# Reading a nanobody interface with a PqqD family protein

The target is a PqqD family protein from Paenibacillus, possibly a single domain of it.

Target sequence: MKLISGFSLRTIADSRVVVPVGETTINFKGMITLNGSGAFLWEQLGTDKTETELVLALQDEYEIDEQTALLDVKQFVEVLSRAGFLQ

Starting nanobody: EVQLVESGGGLVQPGGSLRLSCAASGRTDNVFFMGWYRQAPGKGRELVAGINLVRDRTGYADSVKGRFTISRDNAKNTLYLQMNSLRPEDTAVYYCAFETIDLAFPSNKPNLYWGQGTLVTVSS

Computed backbone of the complex, before any changes:
């Protein structure tokens, strides 16, 4: 799984946000707020990753157990898939 | 929070036309989907037409393809449904819905916001 193009992760003031870039700005003019773990997973999906790779990456970055990491990854991926952010 | 108000429903004869409007207020900058749903008496709510803003794609249920057109006016923050060649089976309460996205995990789910509905009756 991998992110579509047309969005950029930025730091604006104290927040991590995803904003449209290029032609995407014609149709989507808002921005999406992320927390630290959300921004981390977003950056991981800049290249093709499996669910297992995302879980392992999240655990390596944070002190959380496998079941919590799996749930968080599944929720994150489900939201991206529903919205159309994944190729 | 998104607040949605539908208008434009009414009684129309078969073959007629109606244009539904959905005025949105509140925070709309994280909306990724805008859609029209309908619920006929004794049936479940079904998606009629939708716009995905991330993919810039519009879709229609097979039953309305070629007859209904979804559109929006970003300046007025308004979603429209142009309904042409109306049939008795199009009789339903029509609902506007917006879906938002927030990626501040672990707790966040997309929120789906509904209007109160507007009744469309297609009858002789």
């Amino acid at each position: 799984m991998k992110l579509i193009s047309g969005f950029s992760l930025r730091t604006i003031a104290d927040s991590r946000v995803v904003v449209p870039v290029g032609e995407t700005t014609i149709n989507f003019k808002g921005m999406i707020t992320l927390n630290g773990s959300g921004a981390f997973l977003w950056e991981q999906l800049g290249t093709d990753k499996t669910e297992t790779e995302l879980v392992l990456a999240l655990q390596d970055e944070y002190e959380i157990d496998e079941q919590t990491a799996l749930l968080d990854v599944k929720q994150f991926v489900e939201v991206l898939s529903r919205a159309g952010f994944l190729q | 929070e998104v607040q949605l108000v539908e208008s434009g429903g009414g009684l129309v004869q078969p073959g007629g036309s109606l244009r539904l409007s959905c005025a949105a207020s509140g925070r709309t900058d994280n909306v990724f989907f805008m859609g029209w749903y309908r619920q006929a008496p004794g049936k479940g709510r079904e998606l009629v037409a939708g716009i995905n803003l991330v993919r810039d794609r519009t879709g229609y249920a097979d039953s309305v393809k070629g007859r209904f057109t979804i559109s929006r006016d970003n300046a007025k923050n308004t979603l429209y449904l142009q309904m042409n060649s109306l049939r008795p089976e199009d009789t339903a309460v029509y609902y506007c819905a917006f879906e938002t996205i927030d990626l501040a995990f672990p707790s966040n789910k997309p929120n789906l916001y509904w209007g109160q509905g507007t009744l469309v009756t297609v009858s002789s």

Numbering runs sequentially along each chain, without an antibody scheme. All structures and binding effects here are computed, so treat them as plausible estimates rather than measurements.

The starting design, our first baseline, lays CDR3 residues I101, L103 and F105 across a hydrophobic surface that includes target I32, L34, F76 and V79. Nearby, binder E99 forms a salt bridge with target R82. In CDR2, V54 rests against target F7 and F85, while N52, R55 and D56 supply hydrogen bonds. In CDR1, F32 contacts target A83, and D29 bonds backbone to backbone with target M31.

## 1. V54F and D102L

This variant underperforms badly in silico. Binder V54 fits against target F7 and F85, whereas D102 only grazes target I32 and T33. Phenylalanine may crowd its aromatic neighbours, but the variant has no reliable pose, and the two mutations cannot be separated.

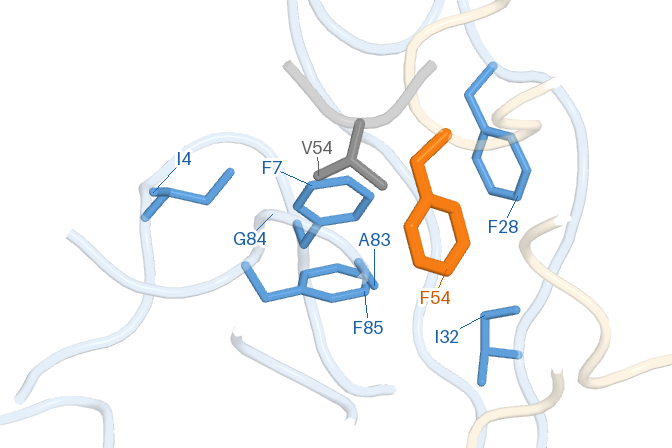
V54F near target F7 and F85, with the old side chain gray, the new one orange and target residues blue. In every panel, a dashed line is a polar contact in that particular model; the text follows the consensus of the predictions, so the two can differ.

## 2. N108P

Predicted affinity is essentially unchanged. In CDR3, asparagine makes no lasting contact, while proline meets target Q75 and F76. The gain may be offset by binder L103 losing its backbone hydrogen bond to target T33. The baseline stays.

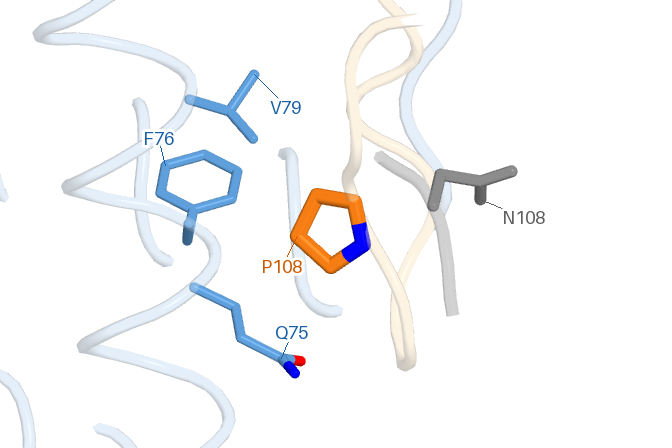
N108P beside target Q75, F76 and V79.

## 3. N52K

The mutation is predicted to diminish binding. Binder N52 hydrogen-bonds to the backbone of target A83; lysine loses that bond and merely brushes target R82, a like charge. The short amide probably suits this spot better.

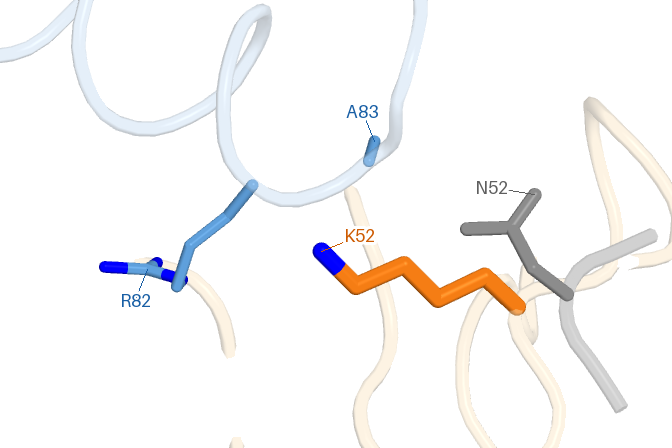
N52K beside target R82 and A83.

## 4. V54P and E99T

The modelled interaction gets much weaker, and no dependable pose emerges. Proline constrains CDR2 where it meets target F7 and F85, and threonine lacks the charge that pairs binder E99 with target R82. Either could be responsible.

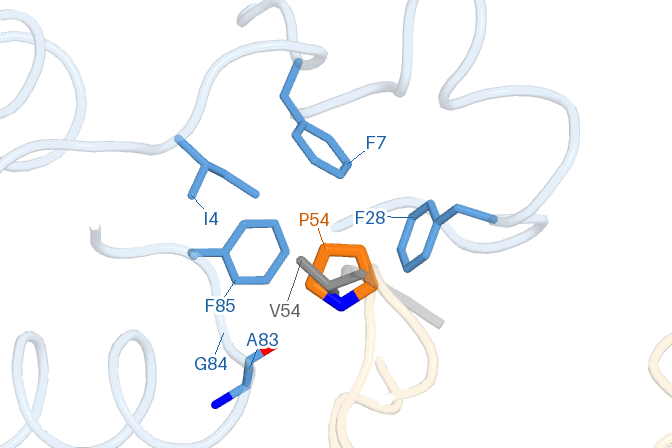
V54P near target F7, F28 and F85.

## 5. V54I and P106K

The pair outperforms the baseline in silico and replaces it. Binder I54 keeps valine's contacts with target F7 and F85 and also reaches target F28 and A83. In CDR3, K106 has no stable partner, where proline only skimmed the surface, and A104 gains a backbone hydrogen bond to target T33. Fuller hydrophobic packing may help, though neither mutation is isolated.

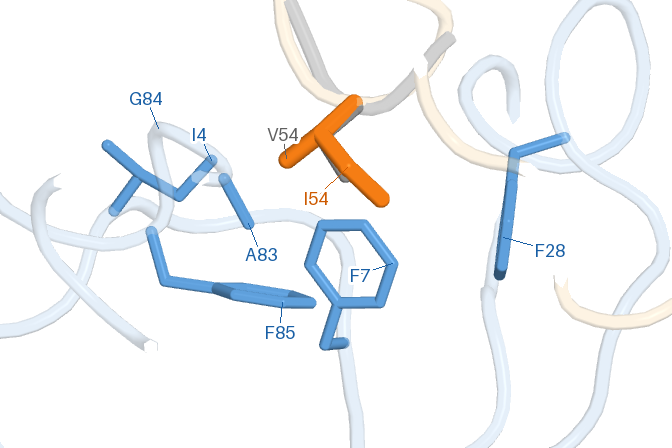
V54I among target F7, F28, A83 and F85.

## 6. F32L and L103F

Predicted affinity is far lower. Binder residue 32 trades target R82 and A83 for target F28 and I32. Binder F103 covers the same hydrophobic residues as leucine, but neighbouring A104 loses its hold on target T33. Both swaps preserve hydrophobicity, so shape may be what matters.

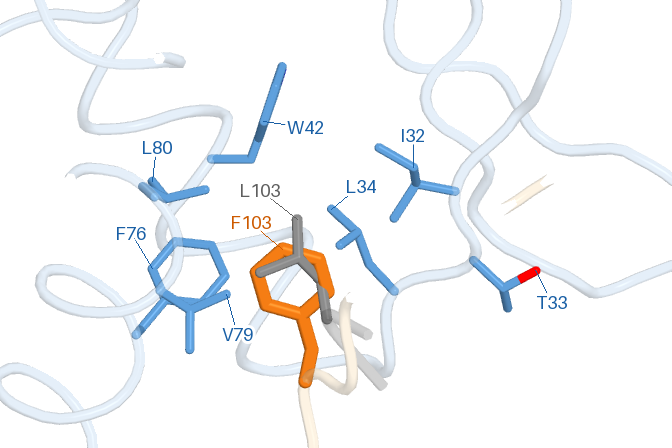
L103F beside target I32, L34, F76 and L80.

## 7. N108P and P110I

Together these are predicted to boost binding, and both enter the baseline. Neither original CDR3 residue has a steady contact. Now P108 lies against target Q75, F76 and V79, and I110 against target V79 and R82, extending coverage of the helix. N108P alone was neutral on an earlier baseline, which points to I110 or the combination.

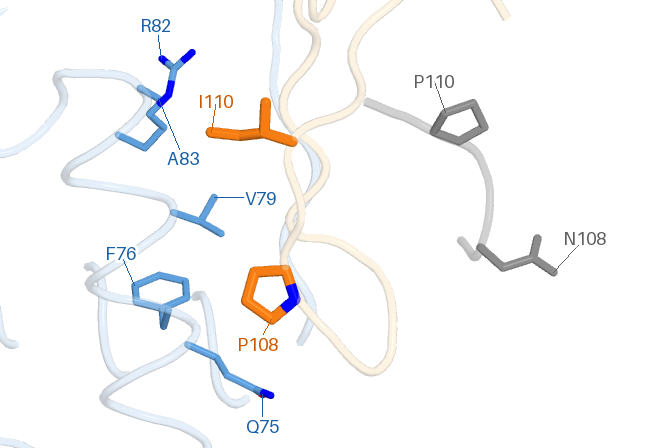
N108P and P110I along target Q75, F76, V79 and R82, with the old binder laid onto the new pose.

## 8. I101A and L103E

The pair is predicted to be severely damaging, and the pose shifts. Binder A101 retains target I32 but no longer reaches target V79 or F85. Binder E103 gives up leucine's packing on target I32, L34 and F76. Removing bulk and introducing charge both plausibly undermine this nonpolar centre.

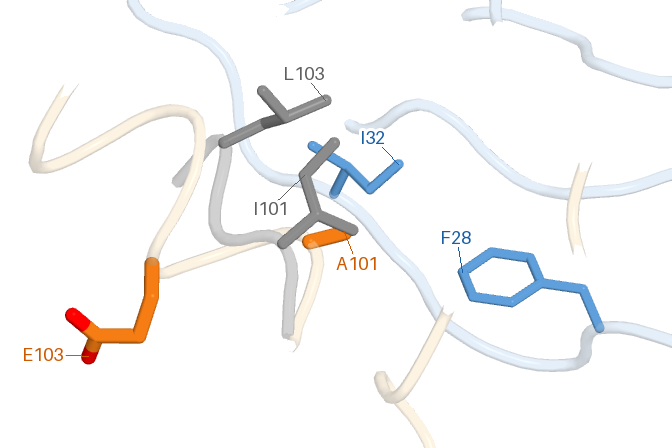
I101A and L103E near target F28 and I32, with the old binder laid onto the new pose.

## 9. I54V and I110S

Here the modelled interaction weakens sharply. Binder V54 still touches target F7 and F85. Binder S110 hydrogen-bonds to target R82 but abandons isoleucine's packing there and on target V79. A surface hydrogen bond competes with water, so it may be a poor exchange for hydrophobic contact.

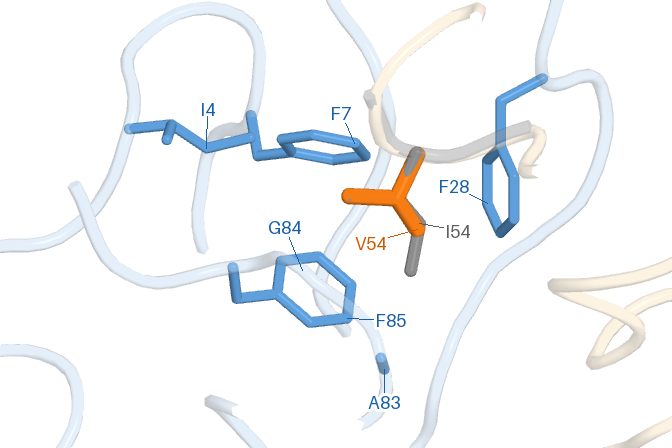
I54V near target F7, F28, G84 and F85.

## 10. E99M and L103K

This variant falls far below the baseline in silico, with no trustworthy pose. Methionine cannot form the salt bridge to target R82, and lysine brings charge to the leucine's site on target I32, L34 and F76. Both are plausible liabilities.

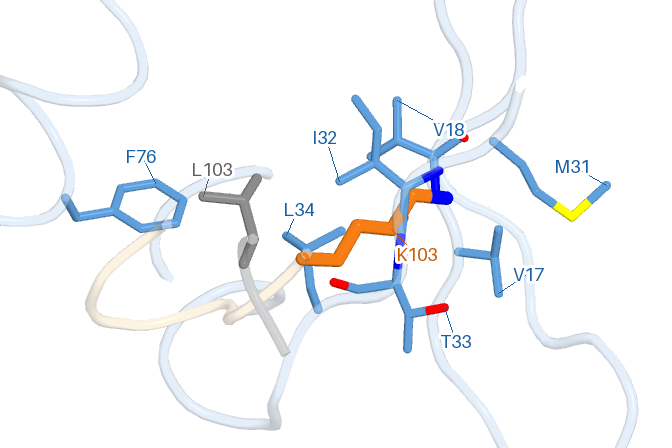
L103K near target I32, L34 and F76, with the variant laid onto the earlier design's pose.

## 11. F32V and L103F

Predicted affinity is lower. Binder V32 scarcely reaches target A83, where phenylalanine packed. Binder F103 keeps leucine's contacts and adds target V79 and L80. That broader coverage does not rescue the pair, perhaps because CDR1 loses its aromatic support.

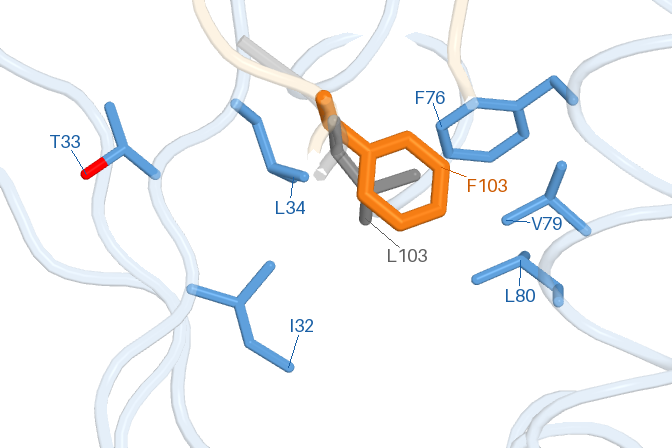
L103F against target I32, L34, F76, V79 and L80.

## 12. I54V and K106P

These reversions are predicted to be tolerated, with no real change, so the baseline keeps I54 and K106. Binder V54 loses target A83 but holds target F7 and F85, while P106 picks up target D72. The benefit in variant 5 thus seems to depend on context, and I110S becomes the likelier cause of the drop in variant 9.

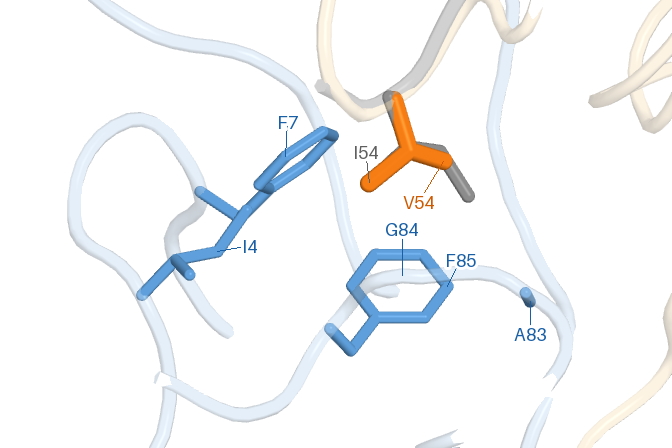
I54V beside target F7, A83, G84 and F85.

## 13. D29W and P108T

The variant underperforms in silico. Binder W29 rests on target G30, and the position's backbone bond to target M31 disappears. Binder T108 keeps only target V79 of proline's helix partners. CDR3 also loses backbone bonds to target T33 and N35, so changes in either loop could explain the result.

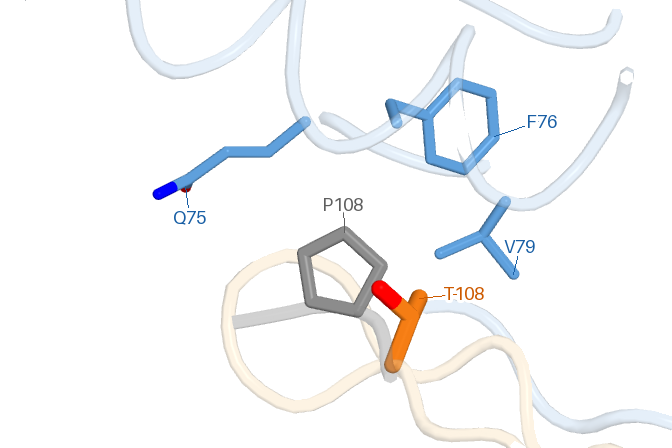
P108T beside target Q75, F76 and V79.

## 14. V31T

This CDR1 mutation is predicted to diminish binding. Valine and threonine are similar in shape, and both make only glancing contact with target F28. The contacts do not explain the loss.

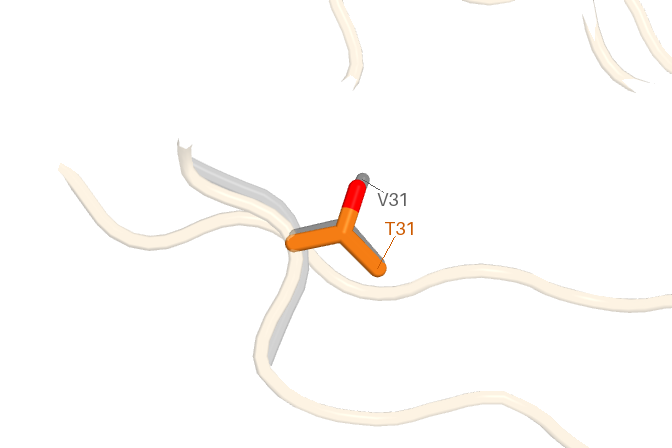
V31T, with no target residue close enough to be drawn.

## 15. L103W

The modelled interaction gets weaker. Tryptophan still covers target I32, L34 and F76, but leucine's backbone bond to target N35 goes, as does the bond from binder A104 to target T33. This single mutation suggests that a large ring can disturb the loop's backbone pairing.

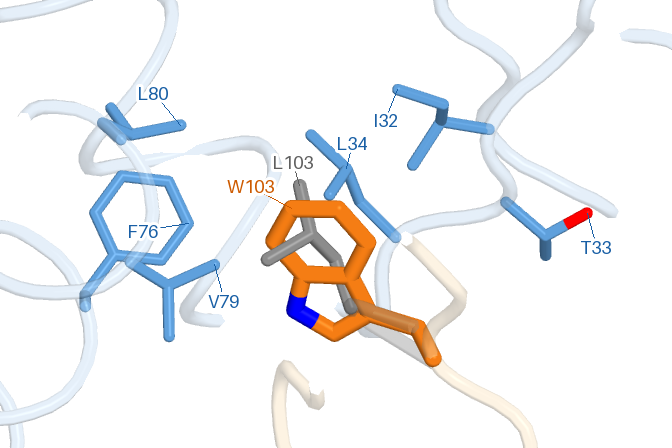
L103W beside target I32, T33, L34 and F76.

## 16. A104S

Serine is predicted to be advantageous and joins the baseline. Like alanine, this CDR3 residue packs against target T33 and bonds to it through the backbone. The hydroxyl might suit this polar edge, but the unchanged contacts leave the gain unexplained.

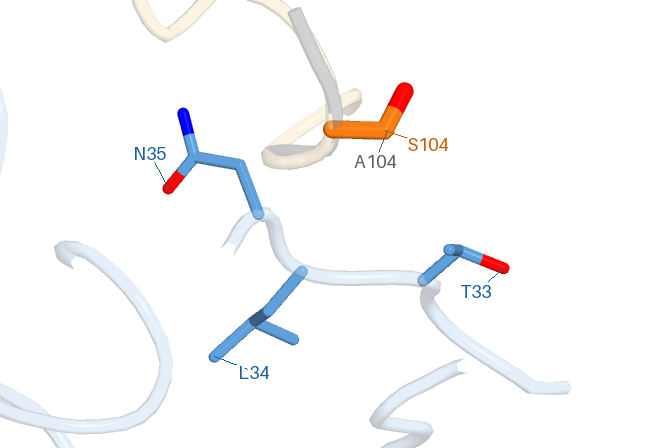
A104S beside target T33, L34 and N35.

## 17. D29S and F32L

Predicted affinity drops steeply. Binder S29 lacks the backbone bond to target M31, although L32 still contacts target A83. Further away, binder E99 loses its salt bridge and I110 slips off target V79. The CDR1 changes may unsettle CDR3, but their separate effects are unknown.

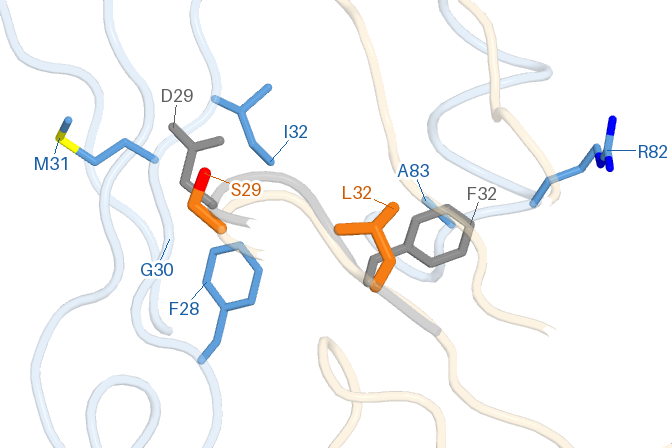
D29S and F32L near target F28, M31, R82 and A83.

## What the predictions favor

The best design is variant 16, carrying V54I, A104S, P106K, N108P and P110I. It far outperforms the starting design in silico, with a confidently predicted interface.

Final sequence: EVQLVESGGGLVQPGGSLRLSCAASGRTDNVFFMGWYRQAPGKGRELVAGINLIRDRTGYADSVKGRFTISRDNAKNTLYLQMNSLRPEDTAVYYCAFETIDLSFKSPKINLYWGQGTLVTVSS

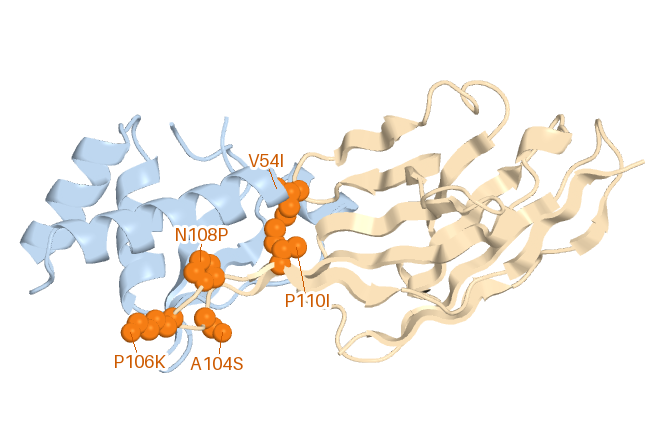
The final complex, with the target pale blue, the binder pale orange and side chains that differ from the start as orange spheres.

The predictions favor aliphatic side chains at the centre: binder I101 and L103 over target I32, L34, F76, V79 and F85. Beside them, binder residues 103 to 105 form backbone hydrogen bonds with target T33 and N35, with serine preferred to alanine at 104. Binder P108 and I110 extend the packing along the target helix, and isoleucine or valine at binder 54 suits target F7 and F85.

Around this core, the predictions favor keeping binder N52 for the backbone of target A83, E99 for target R82, and D29, V31 and F32 in CDR1. They argue against charged or aromatic residues at binder 103, a small polar residue at 110, and shrinking 32 or 101. Most of these warnings rest on paired mutations; only N52K, V31T and L103W are predicted to be damaging on their own.